Designing a nanobody against a DUF1127 domain-containing protein

How does a binder cover a surface where acidic and hydrophobic side chains lie close together? Carboxylates are costly to remove from water unless they find new partners, while nonpolar groups need a matching shape. A largely helical site on a DUF1127 domain-containing protein from Rhodobacterales poses both problems for a nanobody.

Target sequence: MAHYTDISRTAGTGLISVVRNMVEGIRLSFARQRAFTTTYNQLDALSDHELADIGLSRGDILDIARETAARI

Starting nanobody: QVQLVESGGGLVQAGDSLRLSCAASGRDFEDFHMGWFRQAPGKERERVASINRSGSSTDYADSVKGRFTISRDNAKRTLYLQMNTLKPEDTAVYYCAALDFDLNSYWGQGTQVTVSS

Modelled complex:
């Protein structure tokens, strides 16, 4: 794979791109953690009967929260 | 609109096997967390087995672990329950259930499984 770097002109732009990508990765990580926690807490607050009414058992909550977060 | 239709139920003897199918129509099948539930007369509905959207994670009620296997074929939009070594206490109406990412649930009409001793 070929690439080039113009040190005199692109060094600052390259660094800004690296920082921006790092910030976006951090933002995505927080959004996924928030989605996981929100979904987990909402489902965990339901009774066993309420979970069954929507097609779940308590053993399913972790998988649902993980899948919701991963889709972000 | 999502529709779920179960099939494969029937009357069998203890020790026999059955395979239930649940055909889904409507939205993308791969978006559903799915499961099988059953309800015997006079009892509350209970979860039998569940499977995540990709099919990589499954869970079972203790009463069926080792005897029943849940699986899915996303290309055919079908959920399966392989029931081996059936017992009279497995007699129930079996329901297919699906949950989308917005936590909307969908249920089939049920298929009767009767296991005589």
């Amino acid at each position: 794979m070929a690439h080039y770097t113009d040190i005199s002109r692109t060094a600052g732009t390259g660094l800004i791109s690296v920082v921006r990508n790092m910030v976006e990765g951090i933002r995505l990580s927080f959004a996924r953690q928030r989605a996981f926690t929100t979904t987990y807490n909402q489902l965990d607050a339901l009774s066993d009967h309420e979970l069954a009414d929507i097609g779940l058992s308590r053993g399913d909550i972790l998988d649902i929260a993980r899948e919701t977060a991963a889709r972000i | 609109q999502v529709q779920l239709v179960e099939s494969g139920g029937g009357l069998v003897q203890a020790g026999d096997s059955l395979r239930l199918s649940c055909a889904a129509s409507g939205r993308d099948f791969e978006d559903f967390h799915m499961g099988w539930f059953r309800q015997a007369p006079g009892k509350e509905r209970e979860r039998v087995a569940s499977i995540n959207r990709s099919g990589s994670s499954t869970d079972y009620a203790d009463s069926v672990k080792g005897r029943f296997t849940i699986s899915r074929d996303n290309a055919k939009r079908t959920l399966y329950l392989q029931m081996n070594t059936l017992k009279p206490e497995d007699t129930a109406v079996y329901y297919c259930a699906a949950l989308d990412f917005d936590l909307n649930s969908y249920w089939g009409q049920g298929t009767q499984v009767t296991v005589s001793s």

All structures and binding effects here are model predictions, and experiments might show something different. Residues are numbered sequentially along each chain, not by an antibody scheme.

At the start, the binder's CDR2 faces target Asp60, Asp63 and Glu67. CDR3 lies against target Ile54, Leu56 and Ile64 and reaches Glu67 and Arg71, while framework residues meet the region around the target's Gly55 to Ser57 loop. Each mutant is made from the best design so far and compared with it.

1. Changing Ser50 to Asn in CDR2 makes the modelled interaction weaker. The serine hydrogen-bonds to target Asp60. Asparagine can also donate hydrogen bonds, but its larger amide may fit this spot less well. The mutant has no reliable predicted pose against which to check that idea, and Ser50 stays.

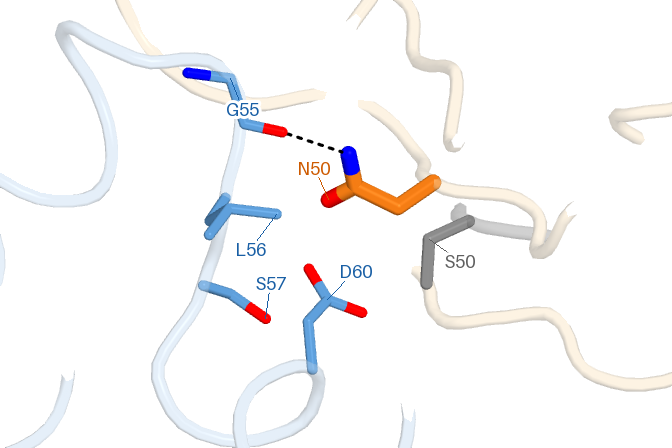
Ser50 to Asn near target Ser57 and Asp60, with the old side chain gray, the new one orange and target residues blue. The close-ups each come from a single predicted structure, whose polar contacts are dashed; the text follows the consensus of the predictions, so the two can differ.

2. Phe101 to Leu, in CDR3, is expected to reduce affinity. The phenyl ring rests against target Glu67 and Arg71, whose side chains offer nonpolar surface as well as charge. Leucine may cover them less well, although the mutant cannot be placed with confidence. The starting design is kept.

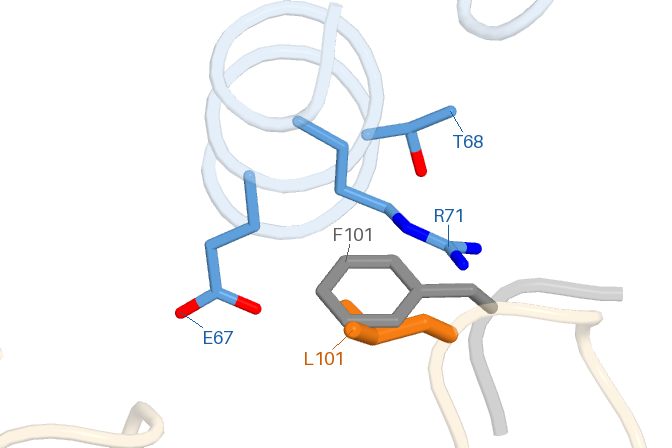
Phe101 to Leu, with target Glu67, Thr68 and Arg71.

3. Arg53 to Ala, in CDR2, gives a mutant far inferior by the score. Arginine engages target Glu67 through a salt bridge, packing and a backbone hydrogen bond. No dependable pose emerges for alanine, but the loss of both charge and reach is a likely cause. Arg53 is retained.

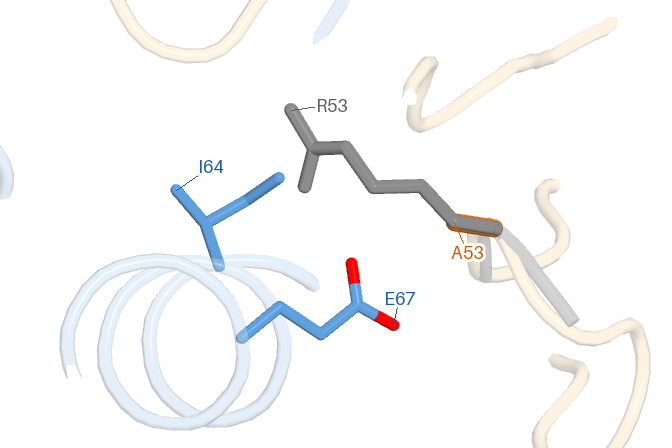
Arg53 to Ala, with target Ile64 and Glu67.

4. With Ala97 to Thr, at the base of CDR3, the modelled interaction gets stronger. Alanine only grazes target Gly55, whereas threonine packs against it. Glycine has no side chain and plausibly leaves room for a somewhat larger neighbor. Binder Asn52 also gains packing and a hydrogen bond with target Glu67, which may contribute. Thr97 is carried forward.

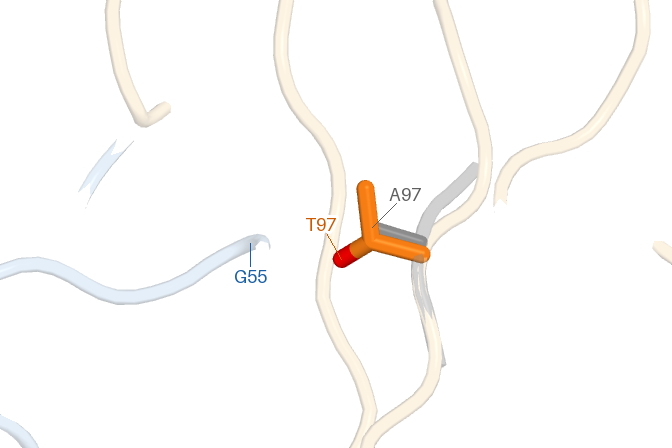
Ala97 to Thr, beside target Gly55.

5. Ser50 to Asp is expected to reduce affinity sharply. The mutation replaces a hydroxyl bonded to target Asp60 with a carboxylate, so repulsion between like charges is the natural inference, though the mutant's binding geometry is uncertain. Serine stays.

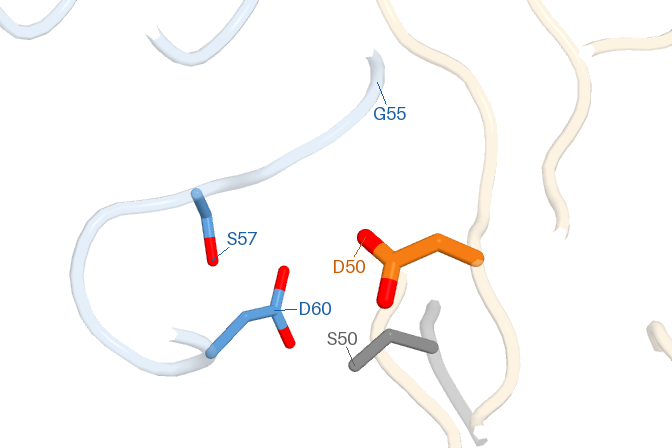
Ser50 to Asp, with target Gly55, Ser57 and Asp60.

6. Mutating binder Ser57 to His, in CDR2, yields a design inferior by the score. Histidine preserves the serine's hydrogen bond to target Asp63 and adds packing there, but binder Leu99 loses contact with target Ile64. The local gain may come at the expense of hydrophobic packing elsewhere, and the mutation is dropped.

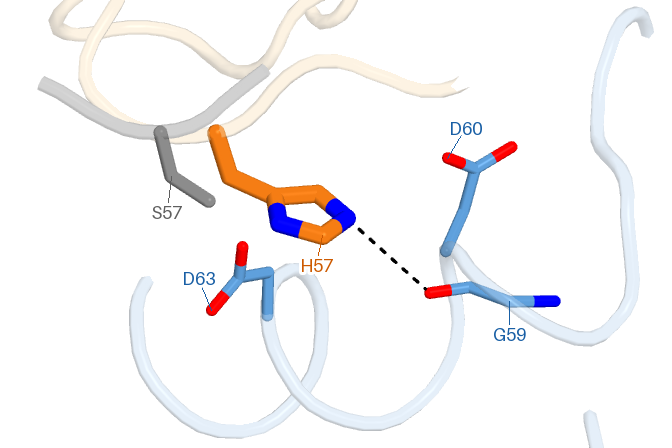
Binder Ser57 to His, with target Gly59, Asp60 and Asp63.

7. Phe101 to Ser weakens the modelled interaction. In the best design so far, the ring spans target Glu67, Thr68 and Arg71, while serine reaches only Arg71. Binder Arg53 also ends up near that positively charged target residue. Lost packing and added repulsion probably both matter, and Phe101 remains.

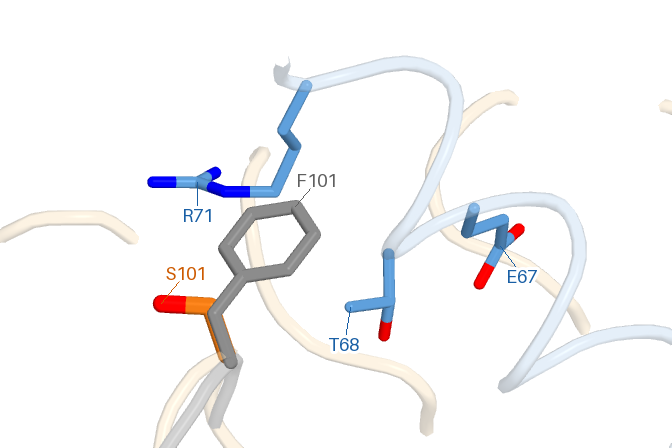
Phe101 to Ser, with target Glu67, Thr68 and Arg71.

8. Ser105 to Leu, in CDR3, is inferior by the score. Either residue packs against target Ile54. Elsewhere, binder Asp59 gains a hydrogen bond to target Ser57, but the binder loses Phe37 packing with target Leu56, the Arg47 salt bridge to target Asp60 and the Asn52 hydrogen bond to target Glu67. The extra bulk seems to unsettle the wider interface, and serine is kept.

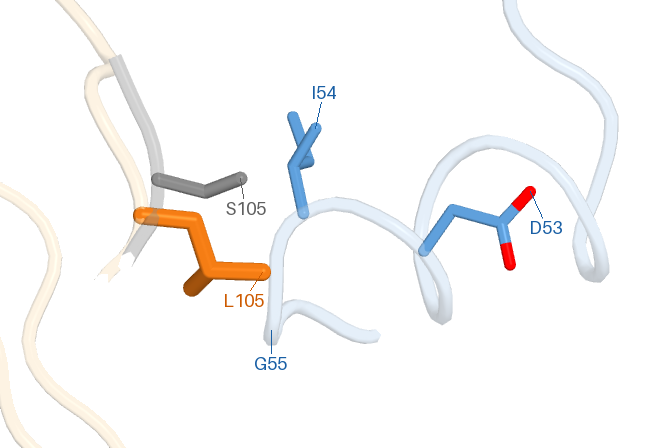
Ser105 to Leu, with target Asp53, Ile54 and Gly55.

9. Thr97 to Pro leaves the modelled interaction about the same. Proline, also compact, maintains the packing against target Gly55. Binder Arg45 loses its salt bridge to target Asp53 and binder Asn52 loses its contacts with target Glu67, and the contacts do not explain why this costs so little. With no clear gain, Thr97 stays.

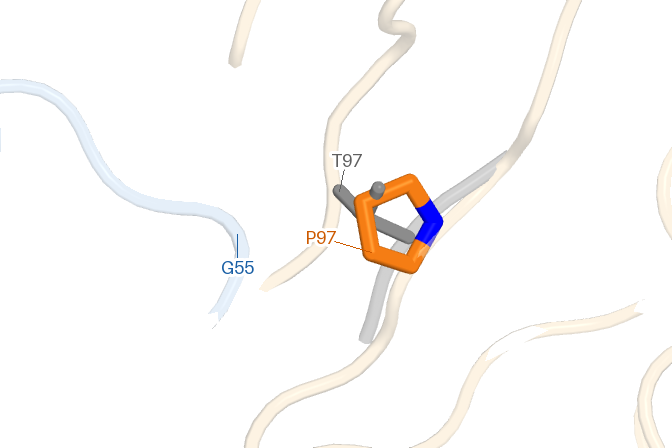
Thr97 to Pro, beside target Gly55.

10. Changing Ser105 to Tyr is expected to reduce affinity. Tyrosine lies against target Ile54 as serine does, and binder Asp59 is no longer close to the like charge of target Asp60. That relief ought to help, so the contacts leave this result unexplained. The mutation is not kept.

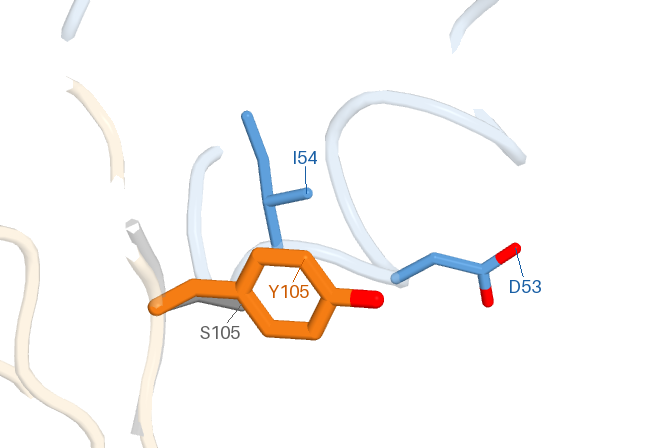
Ser105 to Tyr, with target Asp53 and Ile54.

11. With Ser105 to Asn, the modelled interaction gets weaker. Asparagine keeps the packing on target Ile54 and adds a hydrogen bond to its backbone. However, binder Phe37, Thr97 and Leu99 lose their packing against target Leu56, Gly55 and Ile64, respectively. The new bond apparently cannot repay these losses, and Ser105 remains.

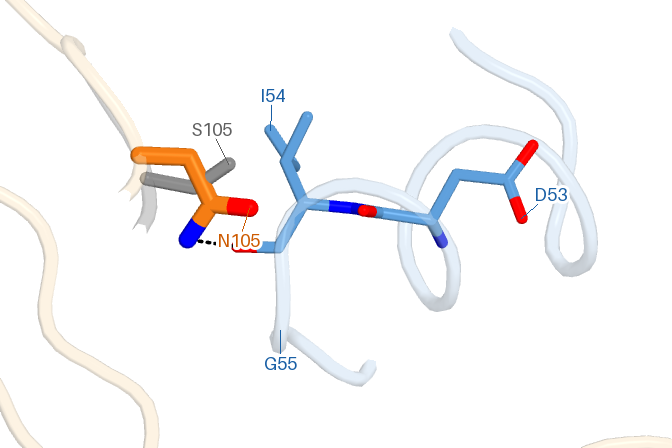
Ser105 to Asn, with target Asp53, Ile54 and Gly55.

12. Ser50 to Arg comes out inferior by the score. In place of the serine's hydrogen bond, arginine packs against target Asp60 and forms salt bridges with it and target Asp63. Yet packing is lost between binder Arg47 and target Ser57, binder Thr97 and target Gly55, and binder Phe101 and target Glu67. Taken with the Asn and Asp mutants, this suggests that position 50 needs a small residue even when a larger one has a suitable charge. Serine is retained.

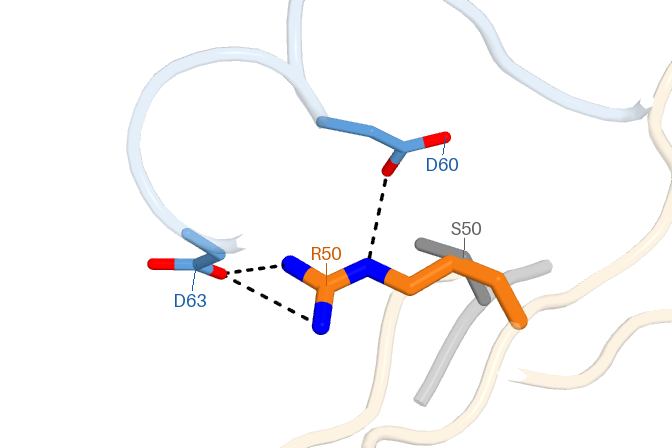
Ser50 to Arg, with target Asp60 and Asp63.

13. Arg53 to Lys makes the modelled interaction much weaker. Lysine keeps the positive charge that pairs with target Glu67, but like the alanine mutant it gives no trustworthy pose. Charge alone therefore seems insufficient, and the reach and flat guanidinium group of arginine may be what suits this glutamate. Arg53 stays.

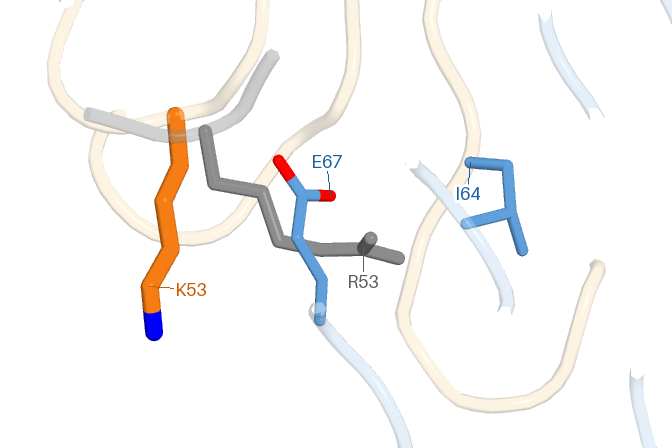
Arg53 to Lys, with target Ile64 and Glu67.

14. Asn52 to Val, in CDR2, is expected to enhance affinity. Asparagine touches and hydrogen-bonds to target Glu67, whereas valine packs against both target Asp63 and Glu67. Binder His33 trades packing on target Asp60 for a hydrogen bond to Glu67, and binder Ser57 loses its bond to target Asp63. Covering the nonpolar stems of these acids may be worth more than polar contacts that compete with water. Val52 joins Thr97 in the best design so far.

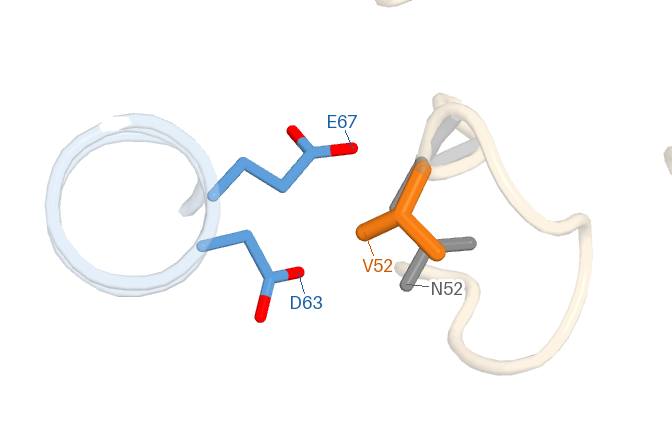
Asn52 to Val, with target Asp63 and Glu67.

15. The Thr97 to Phe mutant is far inferior by the score. Threonine sits against target Gly55, while the mutant complex cannot be modelled with confidence. Since alanine, threonine and proline are all accommodated, the ring is probably too large for the space beside the target loop. Threonine is kept.

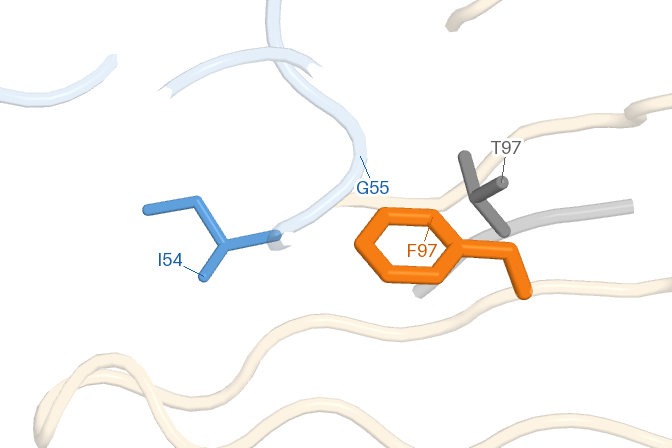
Thr97 to Phe, with target Ile54 and Gly55.

16. Changing Asp59 to Lys, in CDR2, makes the modelled interaction stronger. Aspartate lies near the like charge of target Asp60, whereas lysine forms a salt bridge with target Asp63, so the likely gain is attraction in place of repulsion. Binder His33 returns to packing on target Asp60 and gives up its bond to target Glu67. Binder Arg45 gains packing on target Ala52, and binder Arg47 loses its hydrogen bond to target Ser57. Lys59 is kept.

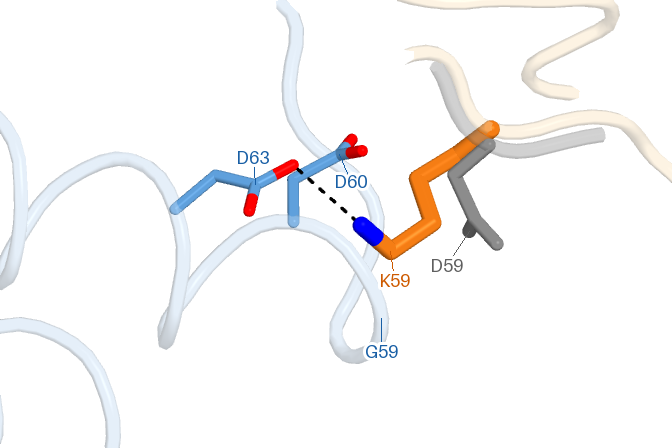
Asp59 to Lys, with target Gly59, Asp60 and Asp63.

The best design overall combines Ala97 to Thr, Asn52 to Val and Asp59 to Lys. It is far superior to the start by the score, and its interface is predicted with confidence.

Final nanobody: QVQLVESGGGLVQAGDSLRLSCAASGRDFEDFHMGWFRQAPGKERERVASIVRSGSSTKYADSVKGRFTISRDNAKRTLYLQMNTLKPEDTAVYYCTALDFDLNSYWGQGTQVTVSS

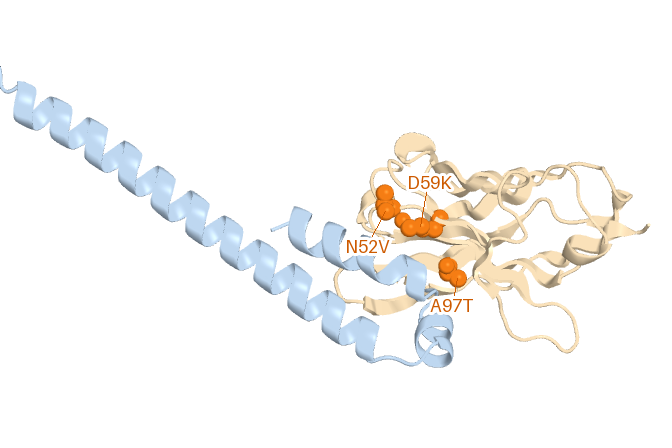
The final complex, with the target pale blue, the binder pale orange and the side chains that differ from the start as orange spheres.

Against the target's acidic helix, the predictions favor positive charge in particular places: binder Arg53 at target Glu67, Lys59 at target Asp63 and Arg47 at target Asp60. Among these charges they favor a small hydrogen-bond donor, Ser50, and a compact nonpolar residue, Val52. The binder's aromatic Phe101 covers target Glu67, Thr68 and Arg71 and is preferred to leucine or serine.

Around the target loop, the predictions favor a modest side chain at binder position 97, threonine or about equally proline, against target Gly55, and a small serine at 105 against target Ile54. Binder His33, Phe37, Arg45, Leu99 and Trp107 complete the modelled interface, although their preferences, like those of Arg47, are untested.

The predictions argue against acidic residues at binder positions 50 and 59, against alanine or even lysine at 53, and against a large ring at 97 or the larger replacements tried for the serines at 50, 57 and 105. On this surface, an added hydrogen bond or salt bridge often fails to improve predicted binding when packing is lost elsewhere.